# Binder helices on the D55, D79 and D100 face of a PilZ domain-containing protein

Target, PilZ domain-containing protein: MTHNCSKEHDRELERHIINGDVDVYDSLRDMYVGRLVNIHTQGLMVMGDLSLEEDRLYTLDLHLPEPVNDQMVIHLGVDCLWTREADLAGKYWIGFSIIDASSQALQSIQALVERLGESY

Starting binder: MKGISLEAQVAIKAQMGAAAERFMNGESKRSQVRRDYVRIARKYGMLGENLKEVLAEFRRKHSGPAAERMAPVMEELIKMLAVWDPVYAAQ

Computed backbone of the complex, before any changes:
């Protein structure tokens, strides 16, 4: 066991360094949408307690558990593509397409993708 | 349009007009015309106020059910662009 087992465990925790949930809010409607499930530069998926209207524009604020590029919040303009009830009753998966993001927001997404992709 | 060259204004009207026509003719989905408008707006540095001017001209030139579907798309985009105006106006 020794150092290698401890190191591997520490690397898994470090590869989950965006540890803690990324909370997602609708900035225009001032409501909580859910937590981030995955993200890339063209889209994201969220799990939350409510369904959103498909084919509708939303402005999302992603609240990071730690700074990325000196930002604690990523602002995205998105299309809601689909909403699907999850196996867990009362939960919904919501898929979004990103249609508007600043250069800084895109850089922050890329950093998140790299951290999440390294986790396994 | 404030802060936008005449040449750019001609290009914006041509490109946004074409995107709107494709949507109104059923050749594209709402998600596509949203993407087209955002792409054009960012390419030419348009702010929400500039898109308000485009919408006003659109309403003067178009009527009917297809135009009634397009105008709300522009209204929601104006709101979204306005969220970002402070960032893009600083560029």

Every structure and every binding effect described here is computed from predicted models; none has been measured.

## Helix 2 and helix 4 across the target's strands

The first mutant changes two helix 2 residues of the starting binder, R to F at position 30 and R to Y at position 34. It is predicted to grip the target much less firmly than the parent. In the parent, R30 forms a salt bridge with the target's D55, while R34 forms salt bridges with D55 and D79, hydrogen-bonds to the backbone of D55 and lies against R56, L57 and I99. The mutant's model settles on no reliable pose, so its new contacts can't be read. A likely reason is that bulky aromatic rings replace positive charge beside acidic residues. The parent stays.

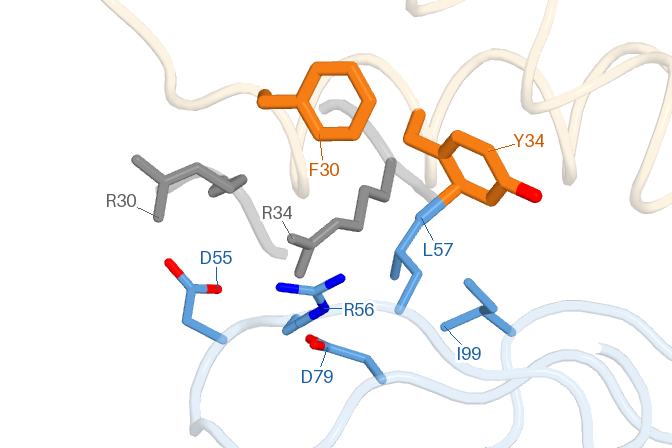
Close-up of R to Y at position 34 and R to F at position 30, with the old side chains in gray, the new ones in orange and the target's D55, R56, L57, D79 and I99 in blue. In every panel, a dashed line is a polar contact in that particular model; some don't hold up in repeat predictions, and the text doesn't count them.

The next mutant pairs S to D at position 31, in helix 2, with M to E at position 80, in helix 4. Predicted affinity for the target after these mutations: sharply reduced. S31 only grazes the target's D55 and D79, whereas M80 rests on L57, G77 and D100. Again no trustworthy pose emerges. Both mutations bring negative charge towards target acids, which probably repels. The parent is kept.

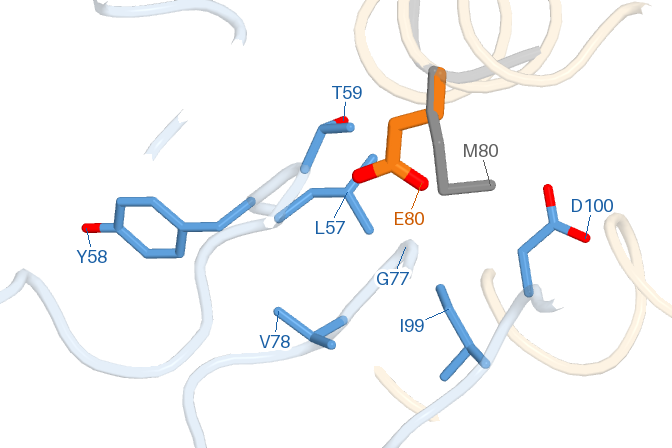
Close-up of M to E at position 80, laid onto the earlier design's pose, with the target's L57, G77, I99 and D100 among the residues drawn.

Helix 4 now takes two mutations, M to R at position 80 and W to L at position 84. Carrying them, the binder is probably a far weaker one than the parent. M80 covers the target's L57, G77 and D100, and W84 sits against H75 and L76. The mutant's pose is too uncertain to show what replaces those contacts. Arginine could even have suited D100, so charge alone doesn't account for the loss, and the contacts leave it unexplained. The parent carries on unchanged.

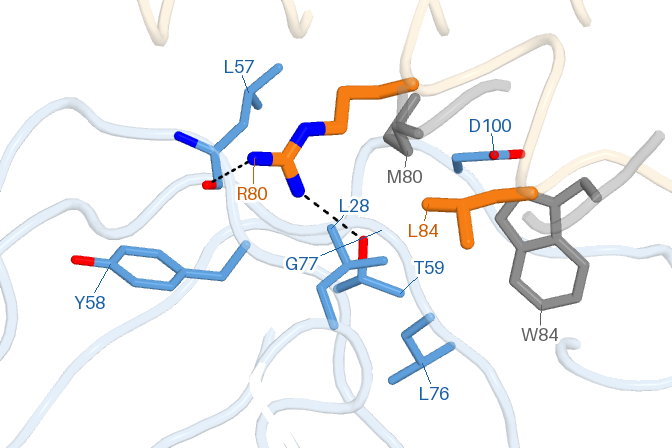
Close-up of M to R at position 80 and W to L at position 84, with the target's L57, L76, G77 and D100 among the residues drawn.

Two helix 2 residues change next, R to Y at position 34 and V to N at position 38. With these mutations, the complex is predicted to form far less readily. R34 is the residue bridging the target's D55 and D79; V38, one turn along, lies against I99 and D100. The model gives no dependable pose. An aromatic ring in place of a charge, together with a polar group facing I99, may explain the result, but the two effects can't be separated. The parent remains in place.

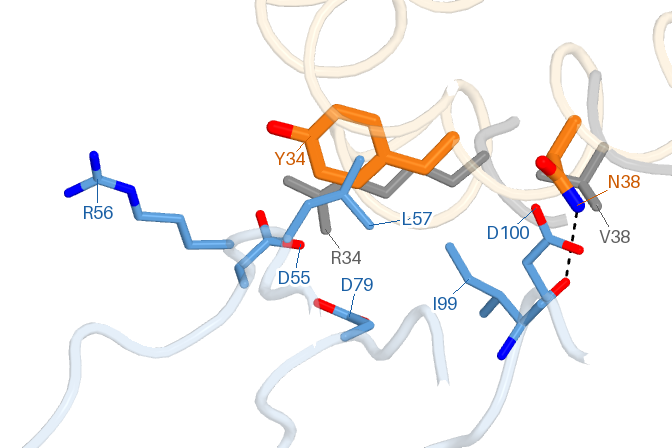
Close-up of R to Y at position 34 and V to N at position 38, with the target's D55, D79, I99 and D100 among the residues drawn.

The following mutant has R to Y at position 30 and S to D at position 31, neighbours on helix 2. It is predicted to hold the target much less firmly than the parent. R30 loses the charge that pairs with the target's D55, and position 31 gains a negative charge close to both D55 and D79. No reliable pose comes out of the model, but this shift towards negative charge is a plausible cause. The parent is not replaced.

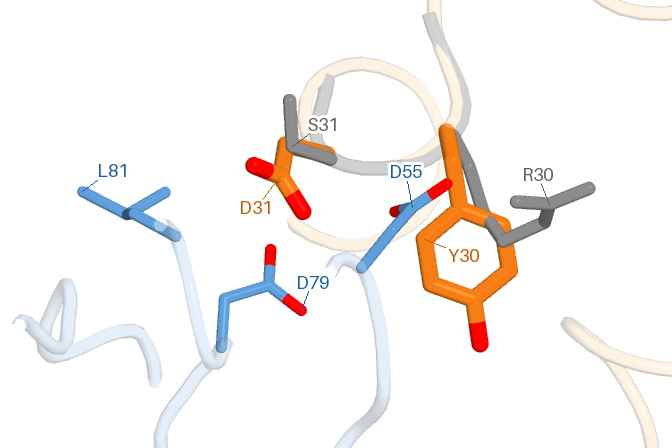
Close-up of S to D at position 31 and R to Y at position 30, laid onto the earlier design's pose, with the target's D55, D79 and L81.

## The acidic pair, D55 and D79

Here S becomes R at position 31 and R becomes K at position 34. Predicted affinity for the target after the two mutations: greatly improved. Where S31 merely grazed the target, R31 forms a salt bridge with D55, hydrogen-bonds to the backbone of C80 and L81, and lies against L81. K34 keeps R34's salt bridges to D55 and D79 and its hydrogen bond to the backbone of D55, but touches fewer neighbours. R30 also gains a hydrogen bond to D55's backbone. Extra positive charge near two acids may well help, though neither mutation can be credited alone. This mutant becomes the parent.

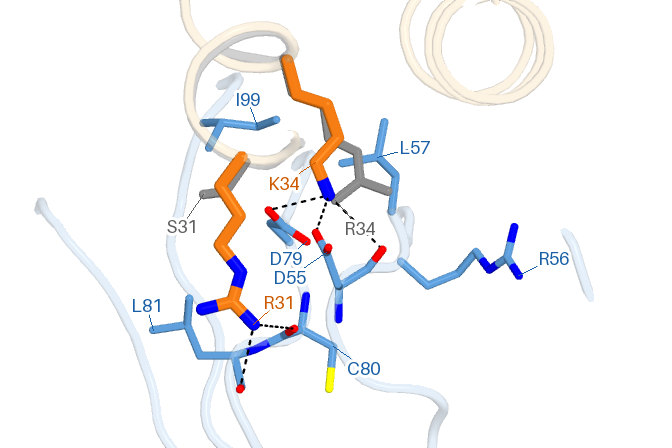
Close-up of R to K at position 34 and S to R at position 31, with the target's D55, D79, C80 and L81 among the residues drawn.

From this new parent, K becomes P at position 34 and E becomes F at position 76, in helix 4. The binder is probably much weaker than the parent. P34 keeps only the contact with the target's L57, losing K34's salt bridges to D55 and D79. F76 gives up E76's salt bridge with R56 and its hydrogen bond to the backbone of L57, lying instead against L28, L57 and Y58. New polar contacts from R35 and Y88 don't make up the difference. Proline suits the middle of a helix poorly, which may contribute. The parent stands.

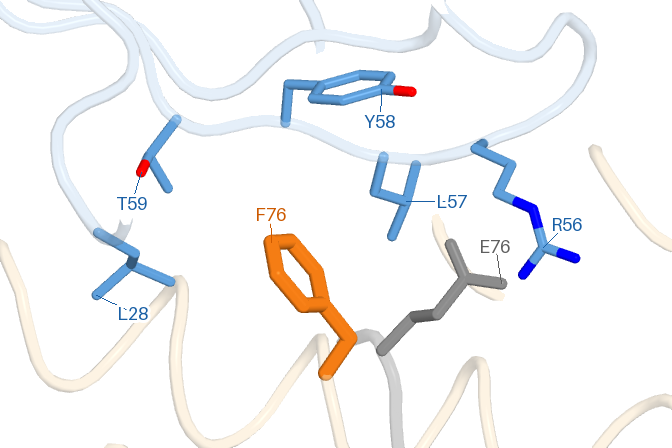
Close-up of E to F at position 76, with the target's L28, R56, L57, Y58 and T59.

## The H75 to D100 surface under helix 4

The next mutations are L to P at position 6, in helix 1, and W to M at position 84. With them, the complex is predicted to form more readily than the parent's. W84 touches only the target's H75 in this parent, while M84 reaches H75, L76, G77 and D100. Nearby, V87 now meets H75, and Y88 hydrogen-bonds to D100. A flexible, greasy side chain may simply fit this surface better than a rigid ring. Position 6 has no lasting contact with the target before or after, so its share is unknown. This mutant is the new parent.

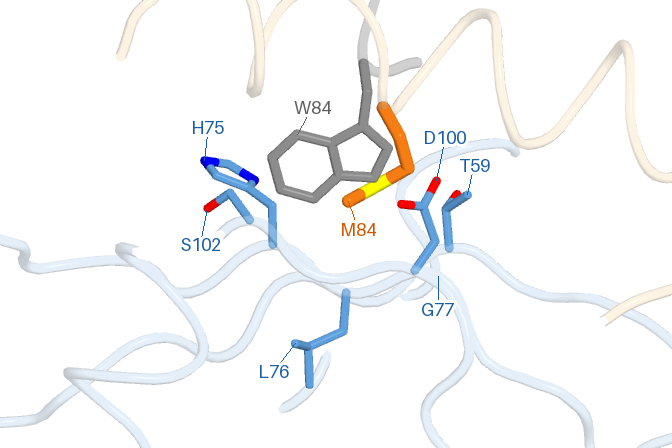
Close-up of W to M at position 84, with the target's H75, L76, G77 and D100 among the residues drawn.

R to S at position 31 now joins Y to H at position 88, near the end of helix 4. The mutant is predicted to grip the target about as firmly as the parent. R31 had a salt bridge with the target's D79 and hydrogen bonds to the backbone of C80 and L81; S31 just brushes D79. H88 keeps Y88's hydrogen bond to D100 but loses those to the backbone of A101 and S102. The contacts don't explain why so much can go at so little cost. The parent is retained.

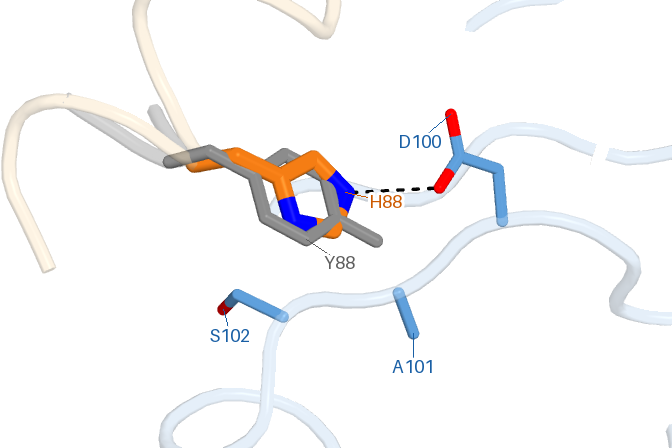
Close-up of Y to H at position 88, with the target's D100, A101 and S102.

Next come R to F at position 35, in helix 2, and M to L at position 80. Predicted affinity for the target after both: roughly unchanged. F35 loses R35's hydrogen bond to the target's S97 but still lies against I99. L80 covers the same residues as M80, namely L57, T59, G77, I99 and D100, as expected when one greasy side chain replaces another of similar size. The parent does not change.

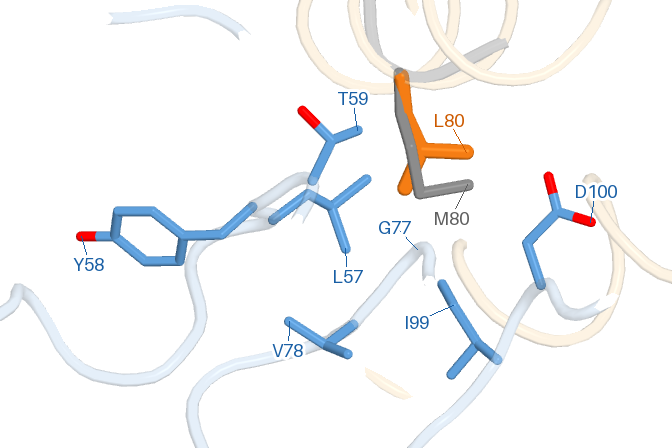
Close-up of M to L at position 80, with the target's L57, T59, G77, I99 and D100 among the residues drawn.

Two more helix 4 residues are altered, V to A at position 83 and Y to W at position 88. The binder is probably little different from the parent. A83, though smaller, still meets the target's L28 and T59. W88 keeps the hydrogen bond to D100 and rests on A101 and S102, but loses Y88's hydrogen bonds to the backbone there. Another aromatic ring able to hydrogen-bond seems an adequate stand-in. The parent holds its place.

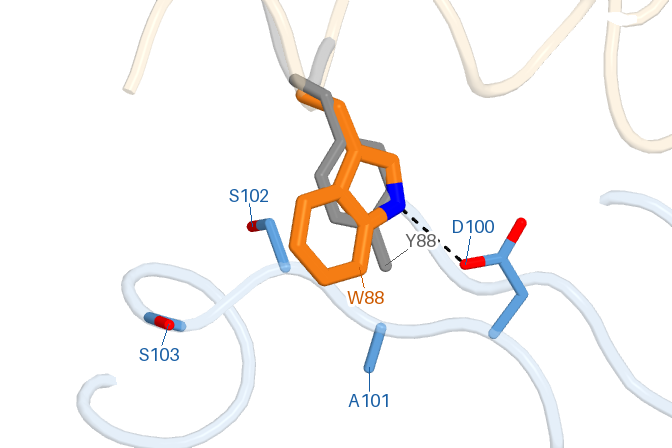
Close-up of Y to W at position 88, with the target's D100, A101, S102 and S103.

## Position 31 and its neighbours

Helix 2 takes R to I at position 31 and R to H at position 35. The complex is predicted to form about as readily as the parent's. I31 makes only glancing contact with the target's D79, L81, S97 and I99, without R31's salt bridge or hydrogen bonds. H35 still touches I99 but no longer hydrogen-bonds to S97. K34 stays close to D79, so remaining positive charge may cushion the loss. The parent is unchanged.

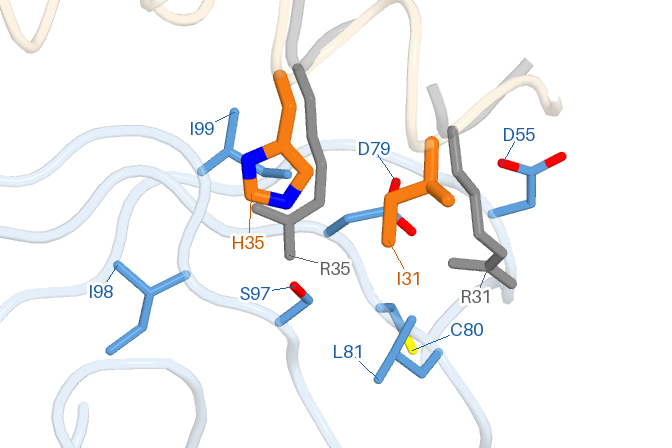
Close-up of R to I at position 31 and R to H at position 35, with the target's D55, D79, L81, S97 and I99 among the residues drawn.

The next pair is R to K at position 31 and M to A at position 84. This mutant is predicted to grip the target far less firmly than the parent. K31 forms salt bridges with the target's D55 and D79, though it drops R31's hydrogen bonds to the backbone of C80 and L81. A84 has no lasting contact, where M84 covered H75, L76, G77 and D100. As position 31 has tolerated larger changes, the lost bulk at 84 is the likelier cause, but it isn't isolated. The parent remains.

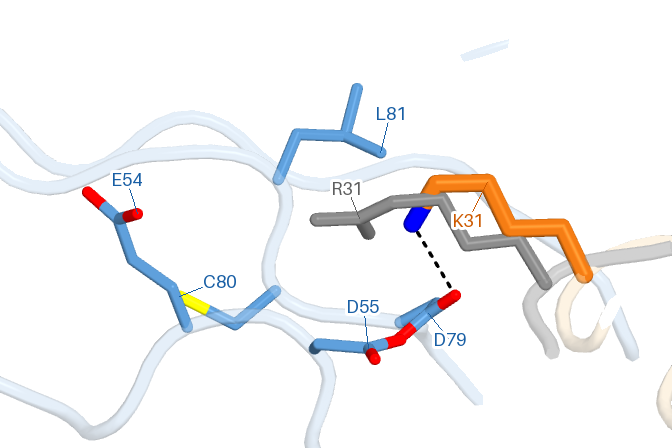
Close-up of R to K at position 31, with the target's D55, D79, C80 and L81 among the residues drawn.

Now R becomes I at position 31 and K becomes N at position 34. Predicted affinity for the target after these mutations: much the same. I31 touches only the target's D79 and N34 only L57, so the salt bridges from both positions vanish. R30 also loses its salt bridge and hydrogen bond to D55. The contacts would suggest a weaker binder and don't explain this result. The parent is kept.

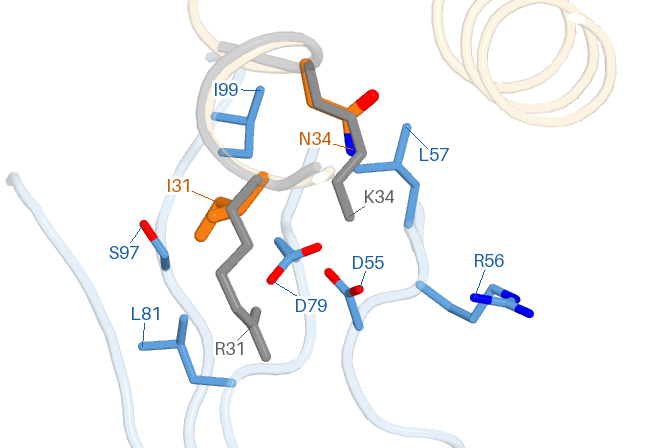
Close-up of R to I at position 31 and K to N at position 34, with the target's D55, L57, D79 and L81 among the residues drawn.

## Helix 4 and the chain's end

E to M at position 76 is combined with Q to T at position 91, the binder's last residue. The binder is probably no different from the parent, or nearly so. M76 still lies against the target's R56 and L57, without E76's salt bridge to R56 or hydrogen bond to the backbone of L57. T91 touches Q104 but loses Q91's hydrogen bonds to S103 and to the backbone of Q104. Retained greasy contact at 76 may offset the missing charge. The parent goes forward as it was.

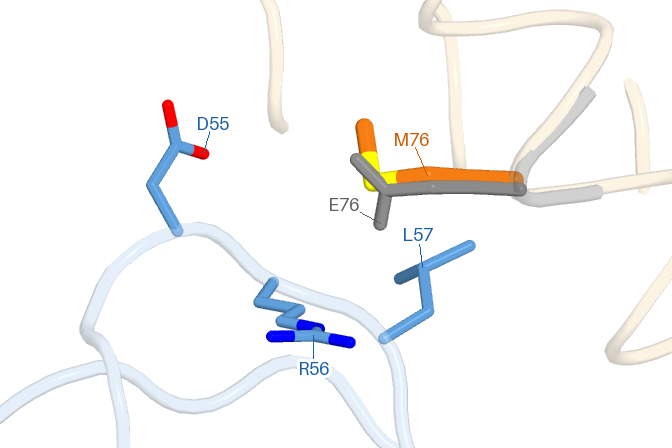
Close-up of E to M at position 76, with the target's D55, R56 and L57.

Helix 4 then receives E to F at position 76 and M to H at position 84. The complex is predicted to form far less readily than the parent's. E76 pairs with the target's R56, and M84 spreads over H75, L76, G77 and D100. The model offers no dependable pose to show what follows. Swapping a flexible, greasy side chain for a polar ring at 84 may hurt, but F76 could be equally to blame. The parent survives.

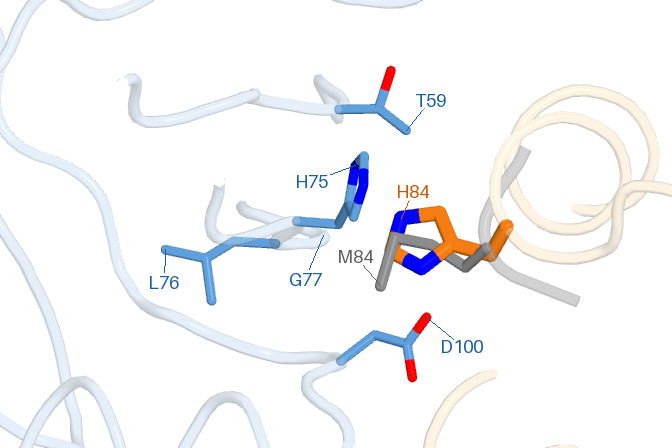
Close-up of M to H at position 84, with the target's H75, L76, G77 and D100 among the residues drawn.

Finally, R becomes Y at position 31 and Y becomes H at position 88. The mutant is predicted to hold the target about as firmly as the parent. Y31 merely skims the target's D55 and D79. H88 keeps the hydrogen bond to D100 and the contact with S102, though not Y88's hydrogen bonds to the backbone of A101 and S102. Keeping the D100 contact may be enough at 88. The parent is not displaced.

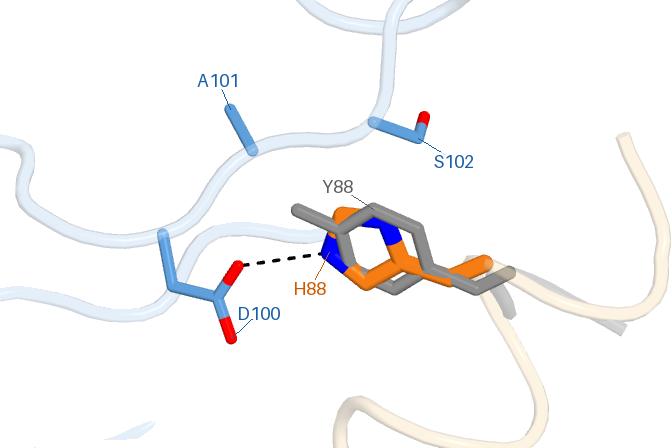
Close-up of Y to H at position 88, with the target's D100, A101 and S102.

The overall best is therefore the parent carrying P6, R31, K34 and M84, predicted to be a far stronger binder than the starting design.

Final binder: MKGISPEAQVAIKAQMGAAAERFMNGESKRRQVKRDYVRIARKYGMLGENLKEVLAEFRRKHSGPAAERMAPVMEELIKMLAVMDPVYAAQ

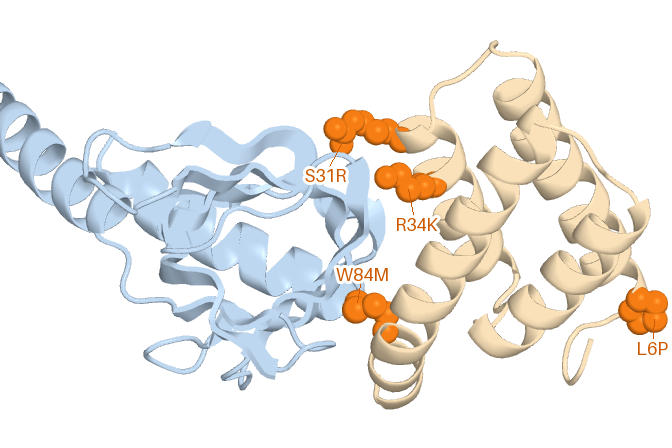
The whole final complex, with the target in pale blue, the binder in pale orange and the side chains that differ from the start as orange spheres.

## What this target wants from a binder

The predictions favor a helix 2 that brings positive charge to the target's D55 and D79. R30 is best left alone, since both aromatic replacements come with large losses, though always alongside another mutation. Position 34 suits K; Y and P appear only in much weaker mutants, while N is tolerated once. R31 arrives with a large gain, yet S, I and Y later cost little there, so its own value is uncertain. D is the residue to avoid at 31. V38 suits its place against I99 and D100, and N there coincides with a large loss. Position 35 accepts F or H.

On helix 4, position 80 calls for a greasy side chain: M and L serve equally, while E and R accompany large losses. Position 84 favors M, which spans H75 to D100; L, A and H all appear in much weaker mutants, again never alone. Position 76 takes E or M, but F is best avoided. At 88, Y, W and H all keep the hydrogen bond to D100 and do about equally well. Positions 83 and 91 tolerate the smaller A and T. The benefit of P6, away from the interface, remains unproven.